The target was a NIPSNAP domain-containing protein from Actinomycetes, possibly a single domain of it: MILEIRTYRLKPGTTDDFVRVMREEAVPMLEKAGIRVVDCGSSLVAEEGHEEAYLIRAFASLDEHREQEEAFYASDTWRRGPREGVVSRIESYHSIVIETPEEAAAILRRD

The starting binder was a nanobody (VHH): QVQLVESGGGVVQTGDSLMLSCTVSGHDDDFEKVGWFRQTPRKQREFVAAIINLDGKEIYGNSVKGRFTVSRDNAKNMVYLRMNSLKPEDTAVYFCAVSWGLGGGVRRADQYSYWGQGTQVTVSS

Folding the sequences together gives this model.
Amino acid sequence: MILEIRTYRLKPGTTDDFVRVMREEAVPMLEKAGIRVVDCGSSLVAEEGHEEAYLIRAFASLDEHREQEEAFYASDTWRRGPREGVVSRIESYHSIVIETPEEAAAILRRD
Amino acid sequence: QVQLVESGGGVVQTGDSLMLSCTVSGHDDDFEKVGWFRQTPRKQREFVAAIINLDGKEIYGNSVKGRFTVSRDNAKNMVYLRMNSLKPEDTAVYFCAVSWGLGGGVRRADQYSYWGQGTQVTVSS
């Protein structure tokens, strides 16, 4: 299993709105497109006074990761929907992609 | 439809500089990644450089680091590759490519959705 771990540095004062749009709009769209969302939320620690959030997604392979990312972010549903509300709040982001057992992803997922 | 057009290729001598341009049309400015690749006969496309729209981060291939600079002019929907200290080994067809993906890598050709037709750069000894 392939796990993508993405962190965001957010513009000041935007964390609650960012997480709400992610959970209420972006995540349902990702799941409808067949992309497995493990979790998303805000960081509990504010480094250097910044506001931070995360998104964790799972994929069967690196090929599936590439294909699903391209298809989703190019889609009219994303671009005409929550994209602006998500992207406008981001200062920067960073992603890593790791291999993990299926059991680890299941333990990480929130109910 | 998204269209990418490279320009600025040509024949130059070793040590010369050259600037390539990539015009992206048929779409608004929401691409996240713009990459430059090059291809010689008998080789796979080689990653040259990329720029990430959201934070302006620039990524370079090891063979061009310190000699090439990627830049973006959002007002003109243009991306540039300035190539300094050109060597015969830089002779290739140069392609620009774009993707919407938030995250993932930039160094692999299969990480990009749309490609230009390419422009030839030839560096003479």

The site on the target spanned helices and strands. The helices presented acidic E69 and E70, basic R66, R79, R80 and R83, and H65, Y73, A74, W78 and V87. The strands contributed E4, R6, E91, S92, Y93, S95 and V97, and a loop added I90.

All structures and outcomes here were computed by a predictive model, without experimental testing. Numbering is sequential along each chain, not by an antibody scheme, and residues belong to the binder unless identified as the target's.

## Variant 1: G105→Y/R108→Y

Placing tyrosines at CDR3 positions 105 and 108 was expected to help greatly. The starting nanobody could not be placed reliably on the target, but now Y105 hydrogen-bonded to target H65 and lay against target H65 and R66, while Y108 also rested on that arginine. Aromatic rings suit such flat, polar side chains, and removing R108 may have eased repulsion. Both mutations were kept, making this the best design so far.

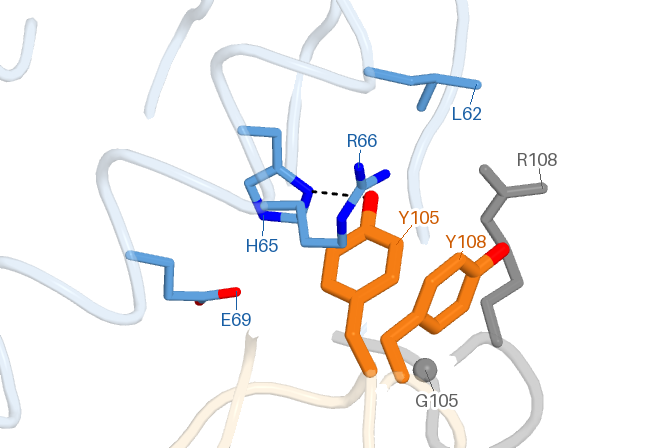
G105→Y/R108→Y near target H65 and R66, with old side chains in gray, new ones in orange and target residues in blue. Each close-up shows one of several predicted models, with close polar atoms joined by dashes; the discussion ignores those that don't recur across predictions.

## Variant 2: L54→V/G101→S

These mutations, in CDR2 and CDR3 respectively, were expected to make little difference. Valine preserved leucine's hydrophobic contact with target I90 and Y93, and S101 settled against target Y73, which glycine had only grazed. L102 gained contact with target W78 but lost its backbone hydrogen bond to target Y93. Neither mutation was kept.

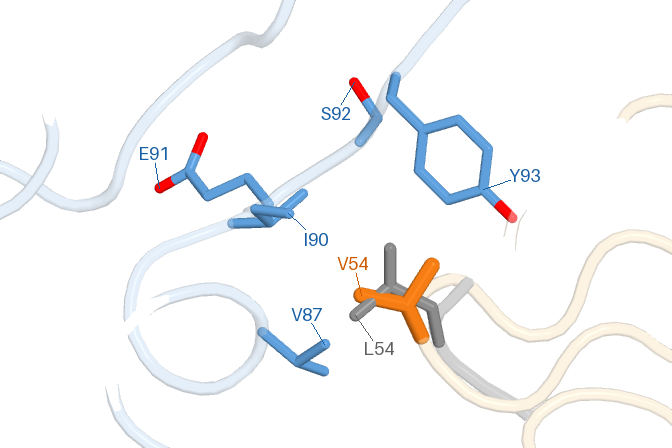
L54→V beside target I90 and Y93.

## Variant 3: D28→W/S99→D

The model expected this CDR1 and CDR3 pair to hurt badly, and no longer gave a reliable complex. D28 had formed a salt bridge with target R80, and S99 a hydrogen bond with target E70. Tryptophan removed a complementary charge, while aspartate brought a like charge toward the glutamate. Either could have been responsible.

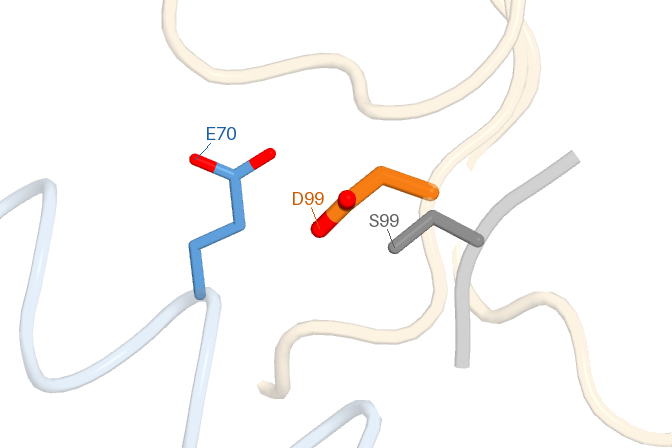
S99→D with target E70.

## Variant 4: S99→Y/S113→R

Enlarging these CDR3 serines was expected to hurt. Both had hydrogen-bonded to target E70. R113 formed a salt bridge with it instead and touched target A74, but Y99 merely brushed target E69. L102 also lost its backbone hydrogen bond to target R6 and its contact with target V87, suggesting that the extra bulk disturbed the loop.

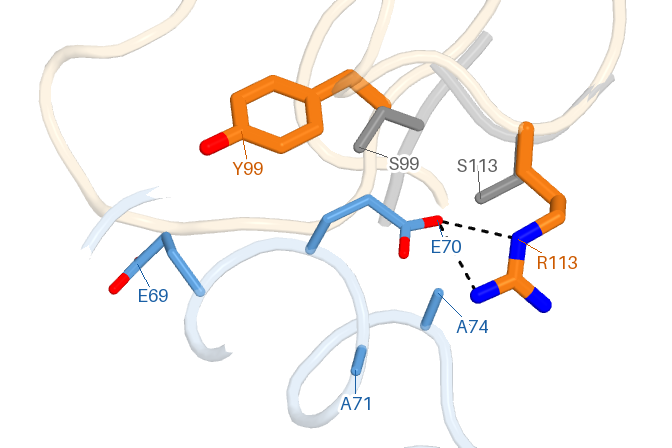
S99→Y/S113→R near target E69, E70 and A74.

## Variant 5: D29→E/L54→D

A large penalty was predicted for this CDR1 and CDR2 pair, which left the binding orientation uncertain. D29 had made salt bridges with target R79 and R80, and L54 had covered target I90 and Y93. Glutamate retained the charge at 29, whereas aspartate at 54 put a charge against a hydrophobic patch, plausibly the costlier change.

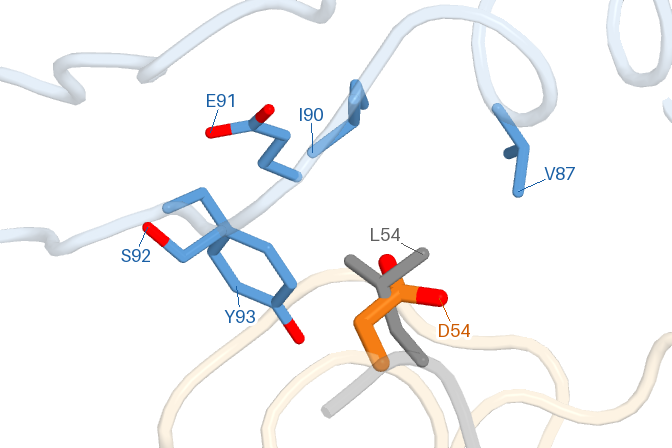
L54→D beside target I90 and Y93.

## Variant 6: G103→R/G104→P

Replacing these neighboring CDR3 glycines was expected to hurt. Both had made only glancing contacts. P104 reached target S95, but R103 hardly engaged the target, and L102 lost its contact with target V87 and its backbone hydrogen bond to target Y93. A long side chain next to a rigid proline may have distorted the turn.

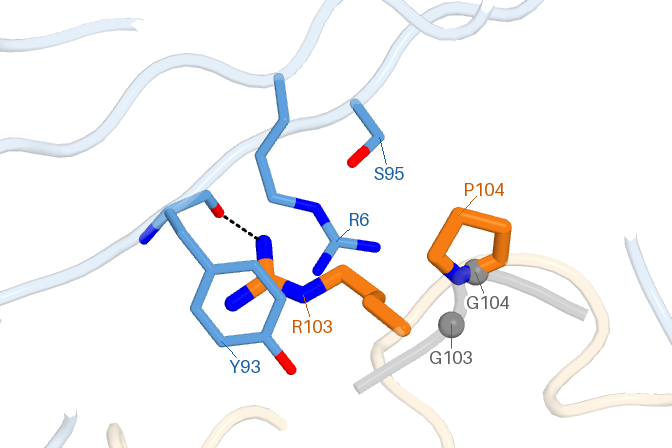
G103→R/G104→P near target R6, Y93 and S95, with the old binder laid onto the new pose.

## Variant 7: G101→D/Y112→M

Together, these CDR3 mutations were expected to hurt severely. Neither position touched the target much before or after, but the D28 salt bridge to target R80 and the hydrogen bonds from D30 to target R83 and S99 to target E70 disappeared. An aspartate close to acidic target E70 may have pushed the loop out of place.

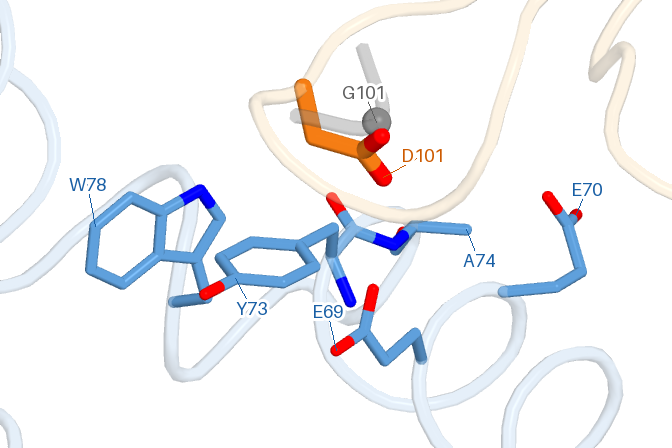
G101→D near target E70, Y73 and W78.

## Variant 8: G104→S/Y105→S

Serines at these CDR3 positions were expected to hurt. S104 gained a hydrogen bond to target E4, which glycine had lacked. S105, however, only skimmed target R66, giving up the tyrosine's hydrogen bond to target H65 and its broad contact with the helix. The new polar contact apparently could not replace the ring.

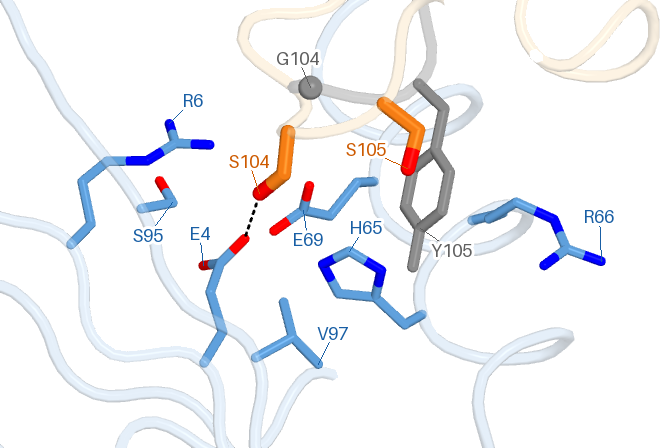
G104→S/Y105→S near target E4, H65 and R66.

## Variant 9: D29→E/Y112→M

The prediction was that this pair would hurt. In CDR1, E29 kept the salt bridge to target R79 but lost the one to target R80. In CDR3, M112 gave up tyrosine's faint contact with target E70. The shorter aspartate may have fitted between the arginines better, although its effect was not isolated.

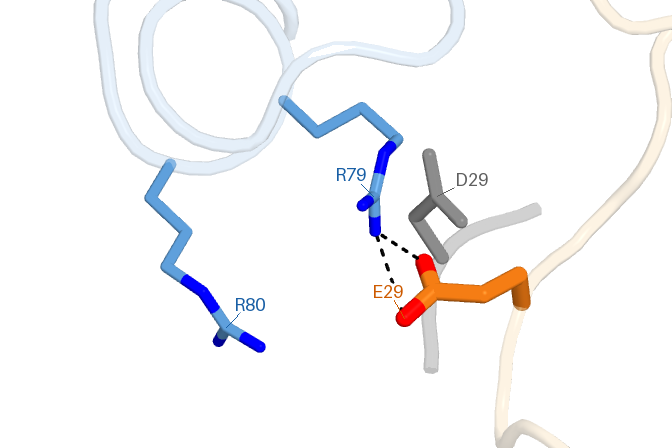
D29→E with target R79 and R80, the old binder laid onto the new pose.

## Variant 10: D30→S/S99→I

This CDR1 and CDR3 combination was expected to hurt greatly, and the model could not settle on a complex. Isoleucine lacked the hydroxyl with which S99 had bonded to target E70. D30 had made a backbone hydrogen bond with target R83, which serine could in principle retain, but its charge may also have mattered among the target's arginines.

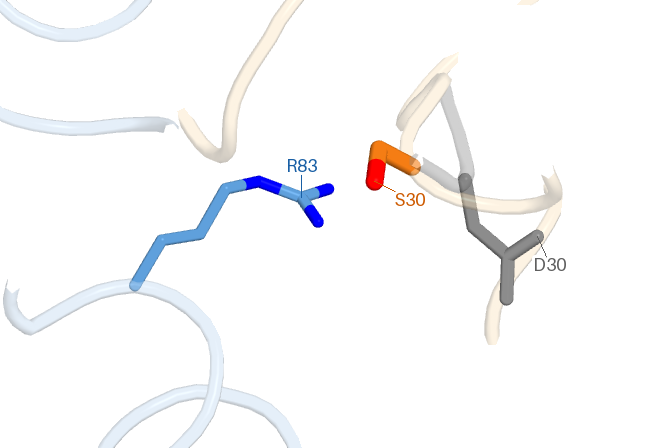
D30→S with target R83, the variant laid onto the earlier design's pose.

## Variant 11: D110→V/S113→R

Changing these CDR3 residues was expected to hurt considerably. The salt bridge from D110 to target R66 vanished, as did the hydrogen bond from S113 to target E70. Both replacements made only marginal contacts, and R113 did not repeat its salt bridge from variant 4. Polar interactions thus seemed to be lost without compensation.

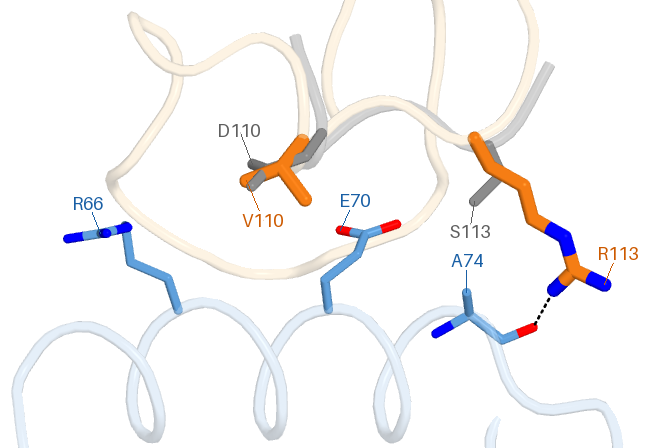
D110→V/S113→R near target R66, E70 and A74.

## Variant 12: E32→Q/W100→R

These mutations were expected to do serious harm, and no dependable binding orientation remained. E32 in CDR1 had been loosely near target R83 and Y93, while W100 in CDR3 had lain against target R79. Removing an acid and exchanging a ring for arginine probably made the binder too positive for this basic patch.

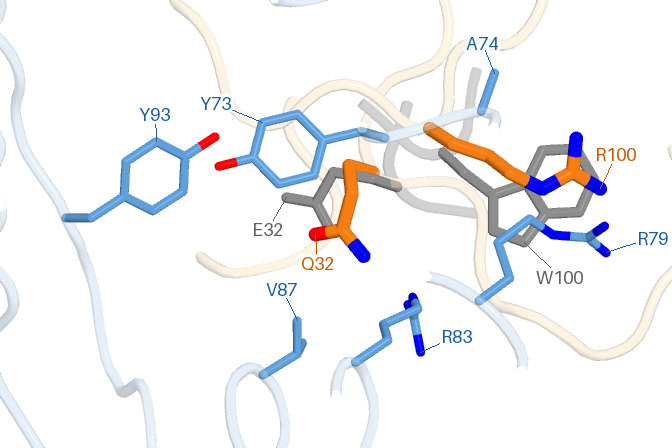
E32→Q/W100→R near target R79, R83 and Y93.

## Variant 13: L54→V/Q111→F

This CDR2 and CDR3 pair was expected to help. F111 gave up glutamine's hydrogen bond to the backbone of target R66 but spread across target H65, R66 and E69, as Y105 and Y108 left that arginine. V54 retained target Y93, though not target I90, and W100 gained target Y73 and A74. Since L54→V had been part of a neutral pair, the phenylalanine's broad surface was the likelier cause. Both mutations entered the best design so far.

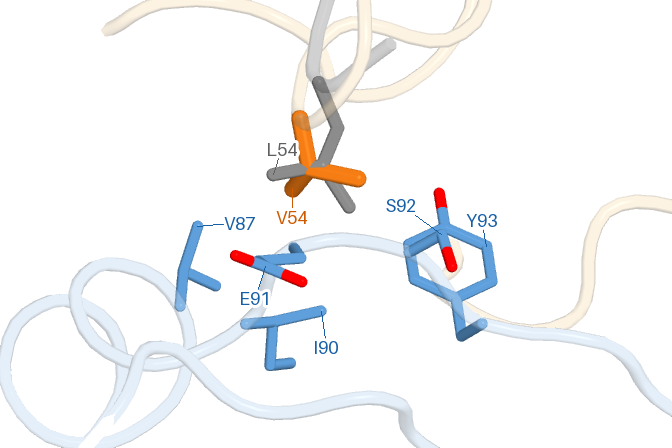
L54→V beside target I90 and Y93.

## Variant 14: E32→L/G101→N

The model expected these mutations to hurt greatly. Yet both turned weak contacts into closer ones: L32 in CDR1 met target R83 and V87, and N101 in CDR3 hydrogen-bonded to target E69 and E70. Elsewhere, V54 left target Y93, W100 left target A74, and L102 lost its backbone bond to target R6. The local gains may have displaced more useful contacts.

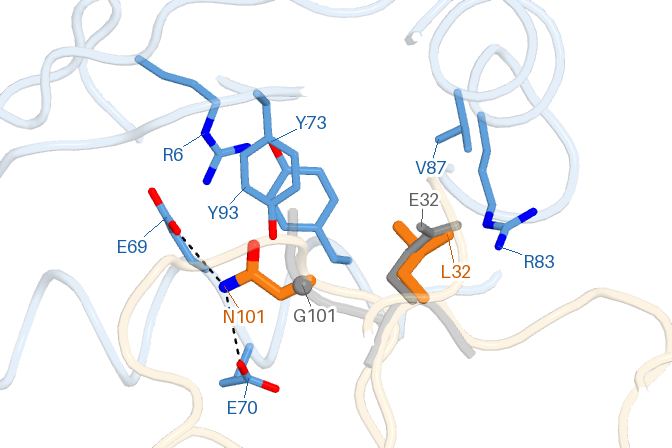
E32→L/G101→N near target E69, E70, R83 and V87.

## Variant 15: K33→R/W100→Y

Though chemically conservative, this pair was expected to hurt. R33 in CDR1 stayed as loosely associated with target E70 as lysine had been. Y100 kept tryptophan's contacts with target Y73, A74 and R79 and added a backbone hydrogen bond to target E70. However, S99 lost its bond to that glutamate and D29 its salt bridges to target R79 and R83, perhaps outweighing the gains.

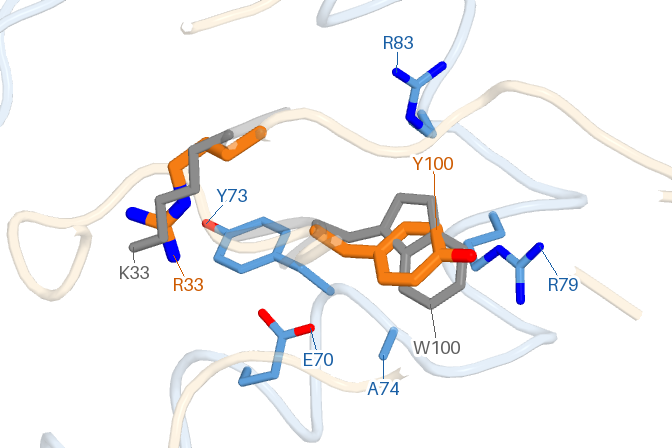
K33→R/W100→Y near target E70, Y73, A74 and R79.

## Variant 16: S99→R/W100→Y

These adjacent CDR3 mutations were expected to hurt badly. R99 replaced serine's hydrogen bond with salt bridges to target E69 and E70, and Y100 sat as in the previous variant. D29 again lost its salt bridges, and L102 lost its backbone bond to target R6. Even with a complementary charge, a large residue at 99 seemed to fit poorly.

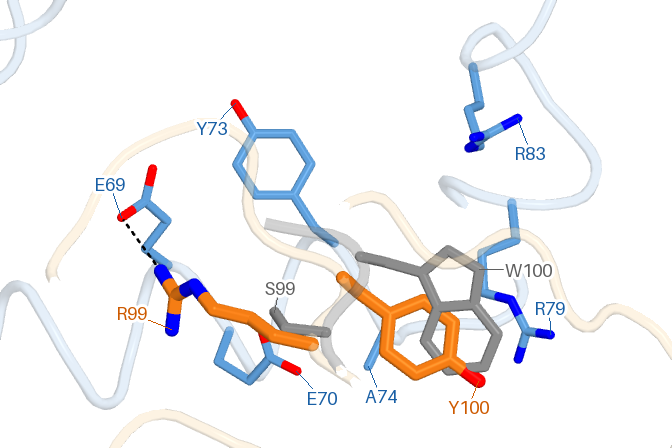
S99→R/W100→Y near target E69, E70, Y73 and R79.

## Variant 17: G103→S/D110→S

Serines at these CDR3 positions were expected to help. At 103, backbone hydrogen bonding shifted from target E69 and S95 to target Y93. D110 had by now no salt bridge to lose, and S110 kept its contact with target R66. F111 gained target E70, while S113 lost its bond to that residue and W100 left target Y73. These exchanges did not clearly explain the gain. Both mutations were carried into the best design so far.

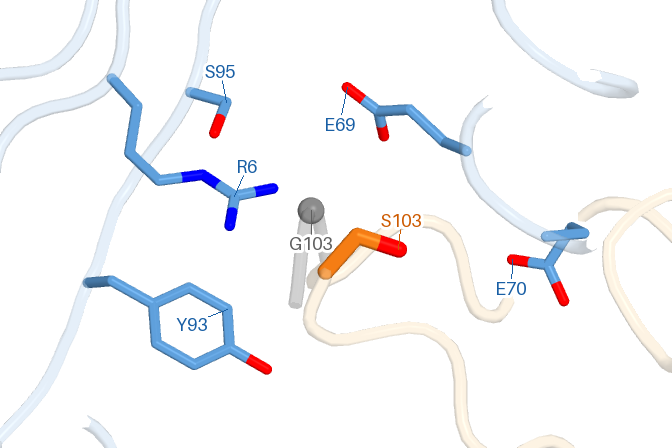
G103→S near target E69, Y93 and S95.

## Variant 18: W100→Y/G104→P

This CDR3 pair was expected to hurt. Y100 matched tryptophan's contacts with target A74 and R79, and P104 reached target H65, where glycine had only brushed target Y93. But S103 lost its backbone bond to target Y93, and the salt bridges from D29 to target R79 and K33 to target E70 broke. Proline may again have constrained the turn unfavorably.

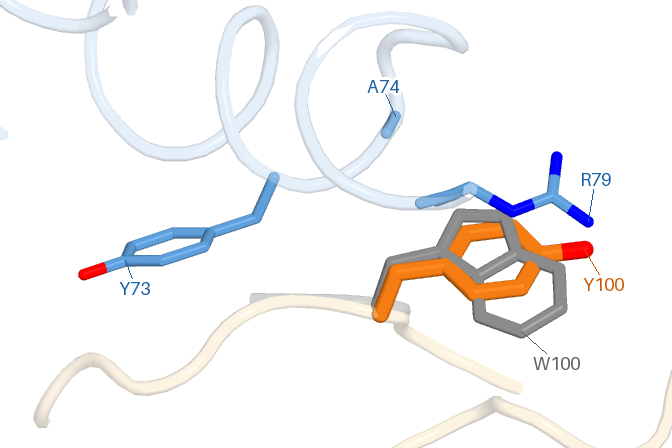
W100→Y near target Y73, A74 and R79.

## Variant 19: D30→N/W100→Y

This CDR1 and CDR3 combination was expected to hurt substantially. N30 still touched target R83 but lacked aspartate's backbone hydrogen bond, while Y100 added target Y73 to tryptophan's contacts. The D29 and K33 salt bridges broke again, and Y105 lost a hydrogen bond to target E4. Neutralizing position 30 may have weakened CDR1's hold on the basic patch.

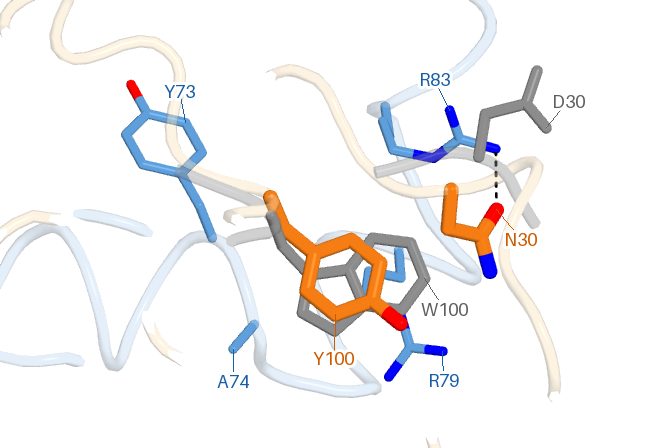
D30→N/W100→Y near target Y73, A74, R79 and R83.

## The resulting design

Variant 17 was the best design overall, carrying L54→V/G103→S/G105→Y/R108→Y/D110→S/Q111→F. It had a confidently modelled interface and was predicted to bind far better than the start.

Its sequence was: QVQLVESGGGVVQTGDSLMLSCTVSGHDDDFEKVGWFRQTPRKQREFVAAIINVDGKEIYGNSVKGRFTVSRDNAKNMVYLRMNSLKPEDTAVYFCAVSWGLSGYVRYASFYSYWGQGTQVTVSS

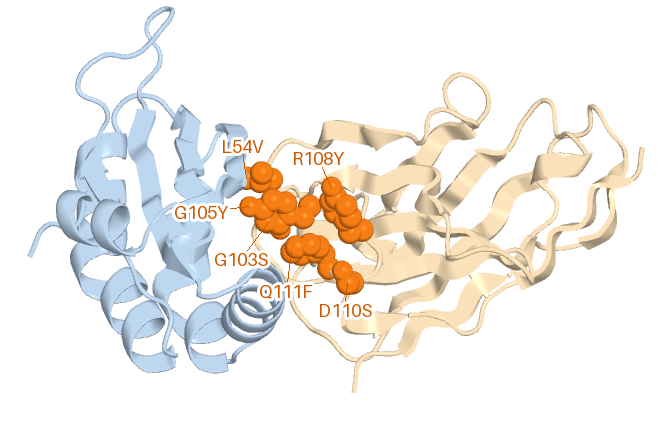
The whole final complex, with the target in pale blue, the binder in pale orange and side chains that differ from the start as orange spheres.

## What the predictions favored

Because mutations came in pairs, preferences at single positions were inferences. The predictions favored aromatic residues around target H65 and R66. F111 covered these and target E70, while Y105 lay against target H65, S95 and V97 and hydrogen-bonded to target E4. Y108 ended without a steady contact.

Target R79, R80 and R83 were best met by aspartates at 28, 29 and 30, supported by tryptophan at 100 against target A74 and R79. Target E70 suited a small hydrogen-bond donor, S99, together with a salt bridge from K33. The hydrophobic surface took valine or leucine at 54, over target I90 and Y93, and L102, never mutated, against target Y73, W78, V87 and Y93. E32 and the backbone of S103 hydrogen-bonded to target Y93.

The predictions favored keeping CDR3 compact, with glycine or serine at 101, serine at 103 and 110, and glycine at 104. They argued against removing CDR1 acids, placing an acid at 54, 99 or 101, enlarging S99 or S113, or replacing W100, even with tyrosine. A new hydrogen bond or salt bridge was a poor guide on its own, since several came with losses elsewhere in the interface.